# Fitting a nanobody loop to a DUF1828 protein

A surface that mixes greasy side chains with charged ones poses a chemical problem: a binder must cover the nonpolar patches without stripping water from polar groups it cannot pair. Our site, on a DUF1828 domain-containing protein from Betaproteobacteria, spreads such a mixture over helices, strands and loops.

Target: MNCANLLENLGFDCAPRENGALRLWSPFTFDDGEHLGLFLEPLGDDRWLVTDHADTLMHASALGAKLSKPRLEGIRKRFPAVNLSDGGALRATAAQADLPSVVAAVLNTAIAISHSEASWLPKAGEERFIQSVGRELQSVAGAHLQRNVSVQGVSGHQLEFPLVIDLPDVGRHYIQPVASGDEHVDWGNVYKAGGKMLDLKSAGADEHQRIVVIEDMPGDEELGKAITFLSVTTSVLLFSHRMQWLERFRLAA

Starting nanobody: QVQLVESGGSLVQPGGSLRLSCAASGRTFSIKSMGWFRQAPGKEREFVAAITWSDGSTNYADSAKGRFTLSRDNTKNTVYLQMNSLKPDDTAVYYCAALAAEVVSPYSNYYVYWGQGTQVTVSS

Predicted complex (target, then binder):
């Protein structure tokens, strides 16, 4: 094995396509093992378009990731030499002499996106916020904090609560964190929490026992609506104001 | 539906005192905290003070600390803003607002119920 043989065998594959275009596959993969690839399209006069035809962001979307305006603008800001179209395509143009370096730049952008897509999944966001609320409650409730508690609802279904605190003289608190989606209220999370808490209410838990902690942001114009909706069946707490309510969960205050 | 009605706004001399009231009616069980905001002509609405329904915890804007006192009467669903040492800069329409969460927040977009306002004028 020498450097020439090594480079030839890295796993790049390039095949001709219609109208003088080239299809490039790289040895780099998404987390699921699918290979990252690009299209090289001639523009005439020894110029080329290098693009992924939105395949990179479409892969993230197919996994359930939400491609919000802030996330897209973050990509544009981080990789200004590569254009991100409104349709989600990575694009750059190159003169023939610059084609290899432009291919590398577009591929580098696609690789960076591929590393980010897991953190964009709704389930990852929920788990992150549950851990954040749990860490804060652990600091005041200690051994009284329980995690992943099953409770039988009136429907007969087992209701899973990520956080439960038992306080003497006050009773059990069932705590459901509600994560935001991309700096705004995630109404899916709001409705899911509301439905779960309604089932728990029908099984006999009091309002002070049914607690929702919303991941709030001051600039979110829909927050008042989400608070009002959840307040029908729960006590609503706001994570950004946690210094106002954490101490209520401390046994030896 | 919740209705908030402010009262007690008037003309008062600098250094004077004034007590504002806000009575809540309707489906008041959803109210967990109440507060006061104010808006002077040509200015944006600003936070003054808020109080929780359950334990009476308060939060005051810096401009109100030491001069204004917020209290509540849960049996009458009413909050009171006692304003002392009034200054011309306190001239504004004072709005009562209610929040369905157990927090005292300075962020007006969190409050969903609003009164019509009561005018306070501090002038010699």
């Amino acid at each position: 094995m020498n450097c020439a043989n090594l480079l030839e065998n890295l796993g790049f594959d390039c095949a001709p396509r219609e109208n003088g275009a080239l299809r490039l596959w790289s040895p780099f993969t998404f987390d699921d093992g699918e290979h990252l690839g690009l299209f090289l399209e001639p523009l005439g006069d020894d110029r080329w378009l290098v693009t992924d035809h939105a395949d990179t962001l479409m892969h993230a979307s197919a996994l359930g990731a939400k491609l919000s305006k802030p996330r897209l603008e973050g990509i544009r800001k981080r990789f200004p030499a590569v254009n991100l179209s409104d349709g989600g395509a990575l694009r750059a143009t190159a003169a023939q002499a610059d084609l290899p370096s432009v291919v590398a730049a577009v591929l580098n952008t696609a690789i960076a996106i591929s590393h980010s897509e897991a953190s964009w999944l709704p389930k990852a966001g929920e788990e992150r916020f549950i851990q954040s609320v749990g860490r804060e409650l652990q600091s005041v409730a200690g051994a009284h904090l329980q995690r992943n508690v099953s409770v039988q609802g009136v429907s007969g279904h087992q209701l899973e609560f990520p956080l439960v605190i038992d306080l003497p003289d006050v009773g059990r608190h069932y705590i459901q964190p509600v994560a935001s989606g991309d700096e705004h209220v995630d109404w899916g999370n709001v409705y899911k929490a509301g439905g779960k808490m309604l089932d728990l209410k029908s099984a006999g838990a009091d309002e002070h026992q049914r607690i929702v902690v919303i991941e709030d942001m001051p600039g979110d114009e829909e927050l008042g609506k989400a608070i009002t909706f959840l307040s029908v069946t729960t006590s609503v707490l706001l994570f950004s104001h946690r210094m106002q309510w954490l101490e209520r969960f401390r046994l030896a205050a | 539906q919740v209705q908030l009605v402010e009262s007690g706004g008037s003309l008062v001399q600098p250094g004077g005192s004034l007590r504002l009231s806000c009575a809540a009616s309707g489906r008041t069980f959803s109210i967990k905290s109440m507060g006061w905001f104010r808006q002077a002509p040509g200015k944006e609405r600003e936070f003054v003070a808020a109080i929780t329904w359950s334990d009476g915890s308060t939060n005051y804007a810096d401009s109100a600390k030491g001069r204004f006192t917020l209290s509540r009467d849960n049996t009458k669903n009413t909050v009171y803003l006692q304003m002392n040492s009034l200054k011309p800069d306190d001239t504004a329409v004072y709005y009562c607002a209610a929040l369905a969460a157990e927090v005292v927040s300075p962020y007006s977009n969190y409050y969903v119920y609003w009164g019509q306002g009561t005018q306070v004028t501090v002038s010699s």

Every structure and binding effect here is computed, not measured. Numbering is sequential along each chain, rather than by an antibody scheme. Each variant is built from and compared with the template, the best design so far. The swaps lie in the binder's CDR3 loop.

## 1. Y107F+N109F

Binder Y107 rests against target P218 and H241, while N109 hydrogen-bonds to the target backbone at P218 and D220. The prediction flags Y107F+N109F for a large affinity loss. No reliable complex emerges. Both swaps remove polar groups, and phenylalanine cannot replace an amide's hydrogen bonds, but their effects cannot be separated.

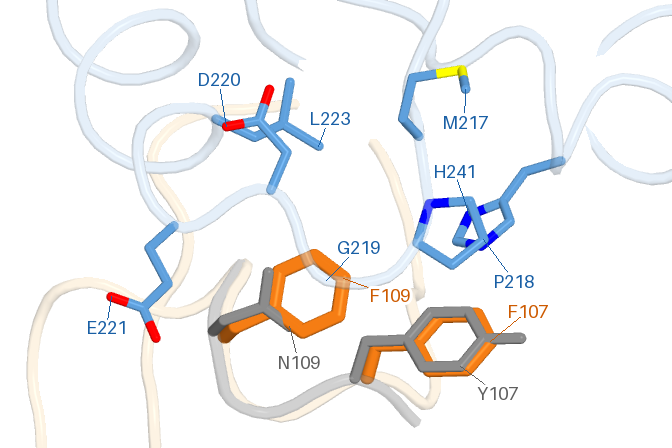
Y107F+N109F near target P218, D220 and H241, with old side chains gray, new ones orange and target residues blue. These views use one predicted model apiece and draw its polar contacts as dashes; the text counts only contacts that most of the models share.

## 2. V112Y

Binder V112 touches target G224, in a helix. The predicted effect of V112Y on binding is favorable. Tyrosine extends the contact to target K225 and T228, probably because glycine leaves room for a broad ring against the helix. Elsewhere, binder Y110 gains contact with target H241, while binder E102 loses its backbone hydrogen bond to target V236. This variant becomes the template.

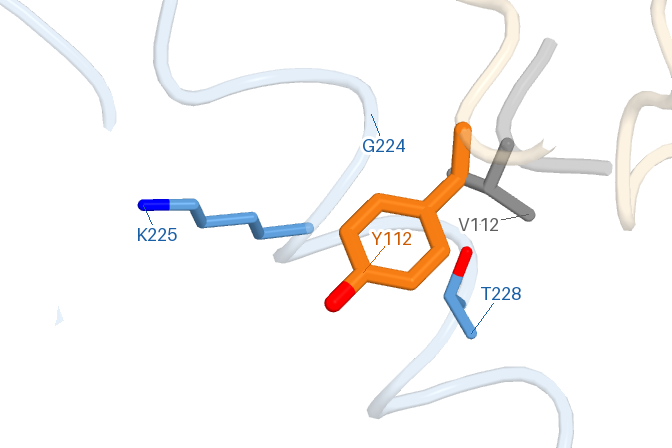
V112Y beside target G224, K225 and T228.

## 3. Y110F

Binder Y110 hydrogen-bonds to target D216 and nestles among P218, L223, I227, L238 and H241. The Y110F variant should, by prediction, bind far less tightly than the template. The model cannot place it with confidence. Only a hydroxyl is removed, which suggests that the aspartate needs a polar partner in these largely nonpolar surroundings.

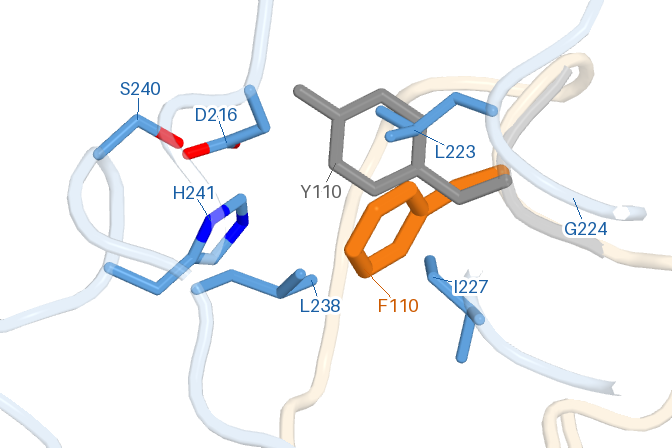
Y110F overlaid on the template's pose, with target D216, L223, I227 and L238.

## 4. P106E

Binder P106 only grazes target H241. Under P106E, predicted affinity holds about steady. The glutamate hydrogen-bonds to that histidine, but binder Y110 loses contact with it, so gain and loss may cancel. The template keeps its proline.

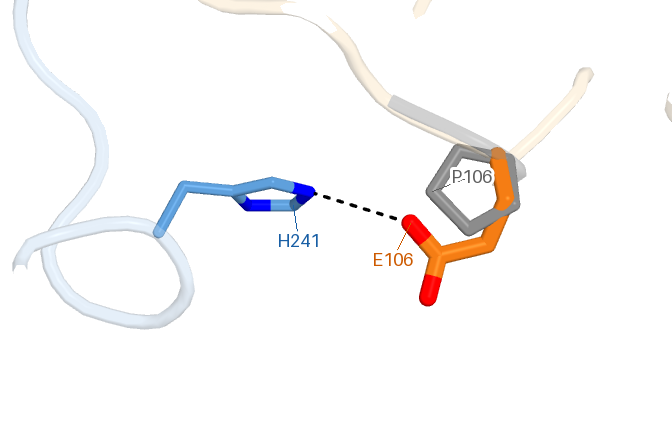
P106E beside target H241.

## 5. Y110R+Y112R

Binder Y110 bonds to target D216 amid nonpolar neighbors, and Y112 covers target G224, K225 and T228. The modelled interface after Y110R+Y112R is much less stable. There is no trustworthy pose to inspect. Arginine could in principle pair with the aspartate, but burying charge near leucine and isoleucine is probably costly. This variant alone cannot apportion the loss.

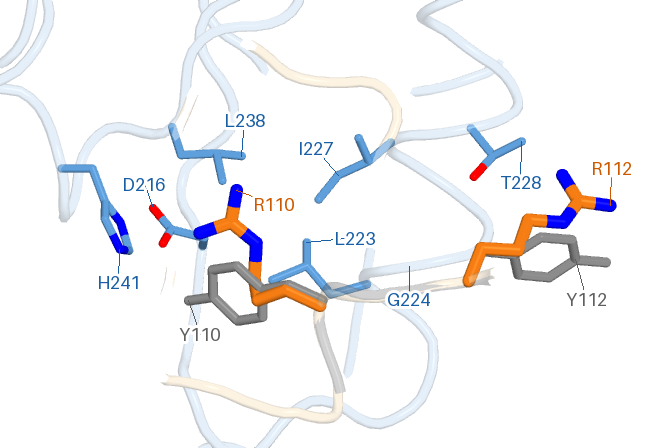
Y110R+Y112R overlaid on the template's pose, with target D216, L223, G224 and T228.

## 6. Y112R

Here only Y112, the ring against target G224, K225 and T228, is replaced. The prediction flags Y112R for an affinity loss. Arginine merely brushes those residues, and a new salt bridge from binder E102 to target R248 does not compensate. A flexible cation probably covers the helix poorly, especially beside a lysine. The loss is smaller than in variant 5, suggesting that Y110R adds its own penalty there.

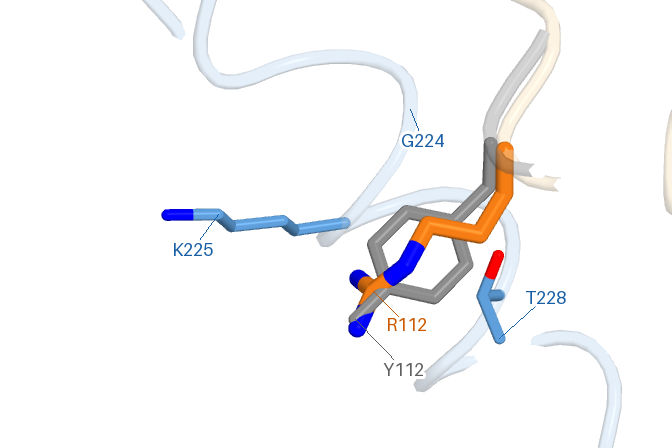
Y112R beside target G224, K225 and T228.

## 7. S105G

Binder S105 both touches and hydrogen-bonds to target H241. The computed effect of S105G on binding is strongly detrimental. No dependable binding mode is found. Glycine removes the hydroxyl and frees the backbone, so a lost bond, a looser loop or both could be responsible.

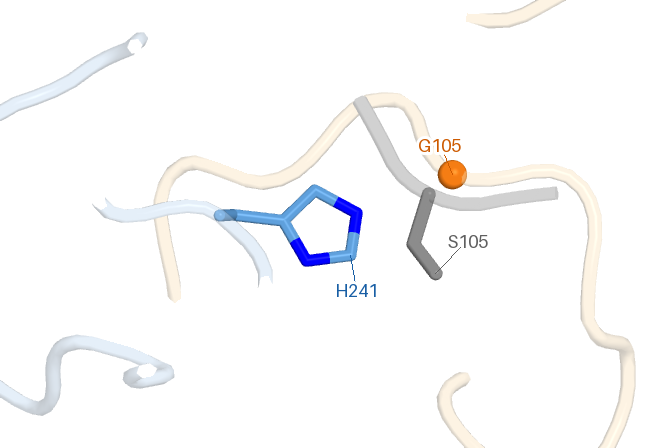
S105G beside target H241.

## 8. E102W

In this template, binder E102 makes only glancing contact with target V236 and R248. The E102W variant is expected to bind about as well as the template. Tryptophan leans on target S235, the backbone hydrogen bond to target V236 returns, and binder V103 regains target L238. This strand-side position apparently tolerates bulk without rewarding it, and E102 stays.

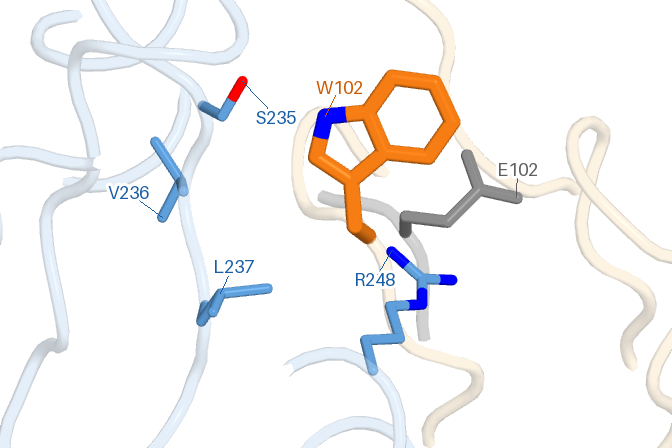
E102W near target S235, V236 and R248.

## 9. Y107Q

Binder Y107 lies against the rings of target P218 and H241. Under Y107Q, predicted affinity goes down sharply. Glutamine keeps only a faint contact with the proline, so a flat aromatic face probably matters here. Variant 1 keeps a ring and also fares badly, but it changes N109 too, leaving the role of the tyrosine hydroxyl unresolved.

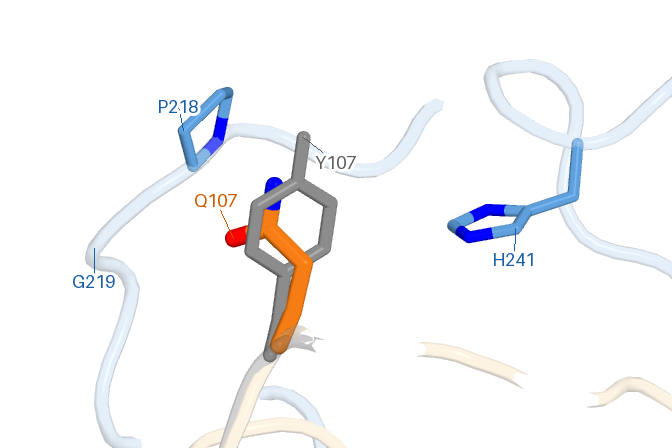
Y107Q near target P218 and H241.

## 10. A100G+V104T

Binder A100 touches target I227, and V104 hydrogen-bonds through its backbone to target Q244. The modelled interface after A100G+V104T is more stable. Threonine, similar in shape to valine, keeps that bond and adds a side-chain bond to Q244. Glycine only skims target I227, S231 and V236.

Binder E102 now forms a hydrogen bond to target S235, a backbone bond to V236 and a salt bridge to R248. The loop may be settling closer to the strand, though neither swap can take sole credit. Both enter the template.

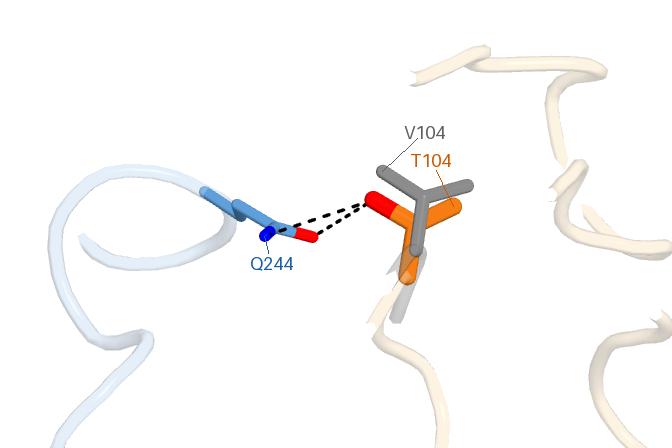
V104T beside target Q244.

## 11. E102A+T104V

Binder E102 engages target S235, V236 and R248, while T104 bonds to target Q244 through backbone and side chain. The prediction flags E102A+T104V for an affinity loss. Only backbone bonds remain at these positions, from A102 to target R248 and from V104 to target Q244. The lost polar contacts plausibly explain the decline. Since tryptophan is tolerated at 102 in an earlier template, we should not assume that the salt bridge dominates.

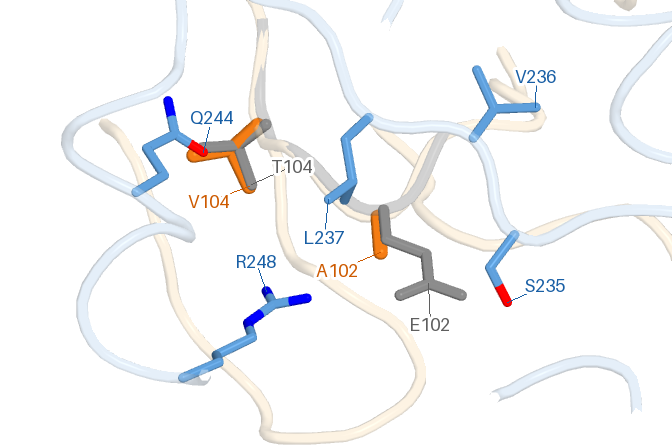
E102A+T104V near target S235, V236, Q244 and R248.

## 12. N109H

Binder N109 hydrogen-bonds to the target backbone at P218 and D220. The predicted effect of N109H on binding is strongly detrimental. Histidine touches and bonds to P218 but misses D220, and binder Y110 loses contact with target M217. The compact amide seems to fit this target loop in a way a ring cannot, consistent with variant 1.

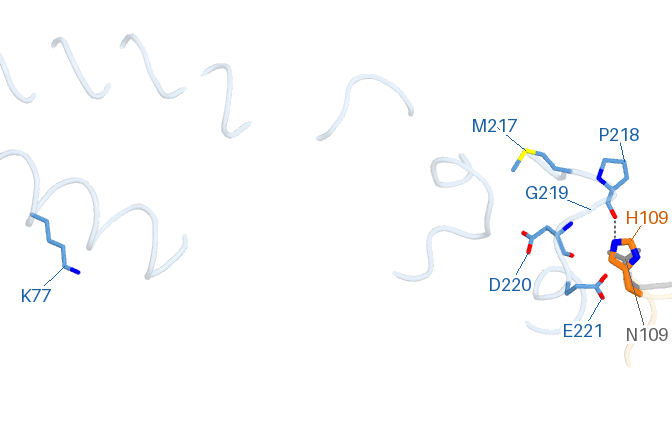
N109H beside target P218, G219 and D220.

## 13. P106E

Binder P106 still makes scant contact with target H241, but the template now carries G100 and T104. This P106E variant is predicted to bind more tightly than the template. Glutamate again hydrogen-bonds to the histidine, this time with no contact lost elsewhere. That may explain the difference from variant 4, and it shows why a swap must be judged in context. E106 joins the template.

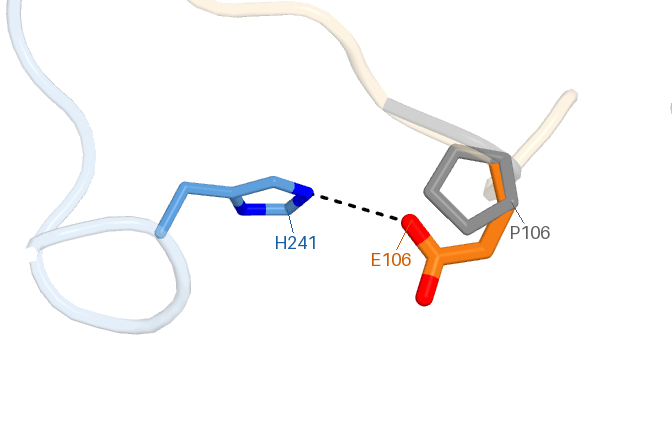
P106E next to target H241.

## 14. V103R+S105F

Binder V103 sits against target L238 and H241, and S105 hydrogen-bonds to the same histidine. Under V103R+S105F, computed affinity falls steeply. The complex can no longer be modelled convincingly. Arginine brings charge to a nonpolar contact, while phenylalanine, like glycine earlier, removes the serine hydroxyl. Either could be responsible, as could crowding.

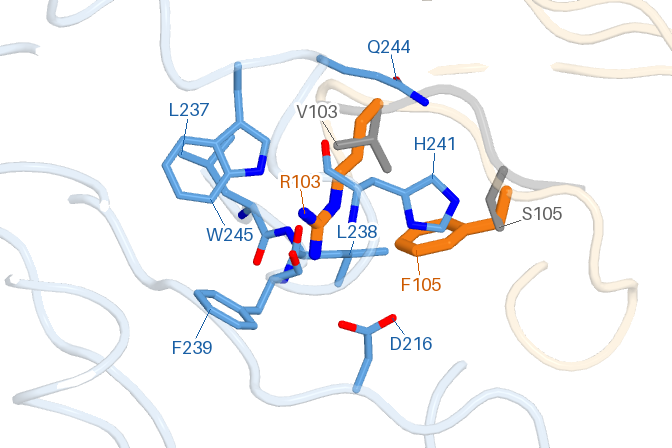
V103R+S105F overlaid on the template's pose, with target L238, H241 and Q244.

## 15. L99H

Binder L99 makes a nonpolar contact with target I227. The predicted interface after L99H is far less stable. Its pose is too uncertain to interpret, but a flat, polar imidazole is probably a poor substitute for leucine against an isoleucine.

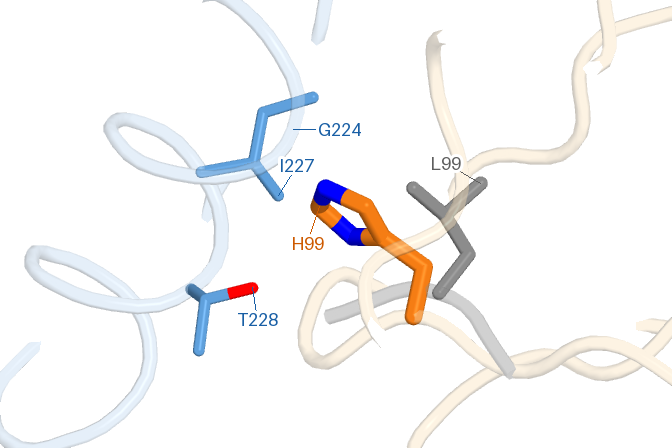
L99H overlaid on the template's pose, with target G224, I227 and T228.

## What the target wants

The best design is variant 13, carrying A100G+V104T+P106E+V112Y. It is predicted to bind far better than the start, with a confidently modelled interface.

Final nanobody: QVQLVESGGSLVQPGGSLRLSCAASGRTFSIKSMGWFRQAPGKEREFVAAITWSDGSTNYADSAKGRFTLSRDNTKNTVYLQMNSLKPDDTAVYYCAALGAEVTSEYSNYYYYWGQGTQVTVSS

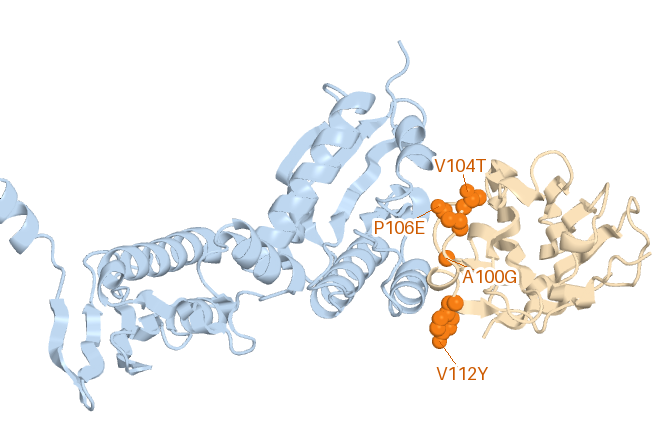
The final complex, with the target pale blue, the binder pale orange and side chains that differ from the start as orange spheres.

The predictions favor a CDR3 that covers the nonpolar patch around target I227, V236 and L238 with aliphatic side chains: binder L99, A101 and V103. They favor tyrosine at binder 110, with its hydroxyl paired to target D216, at 107 against target P218 and H241, and at 112 along the helix at target G224.

The preferred polar contacts are precise: binder S105 to target H241, and binder N109 to the target loop backbone. Binder T104, favored together with G100, bonds to target Q244, and in that setting E106 helps, apparently through target H241. Binder E102 pairs with target R248, although this position appears more forgiving. Outside CDR3, binder K32 keeps an untested salt bridge to target E207.

The predictions argue against removing the hydroxyl at binder 105 or 110, putting a ring at 109, and trading L99, Y107 or Y112 for the more polar side chains tried here.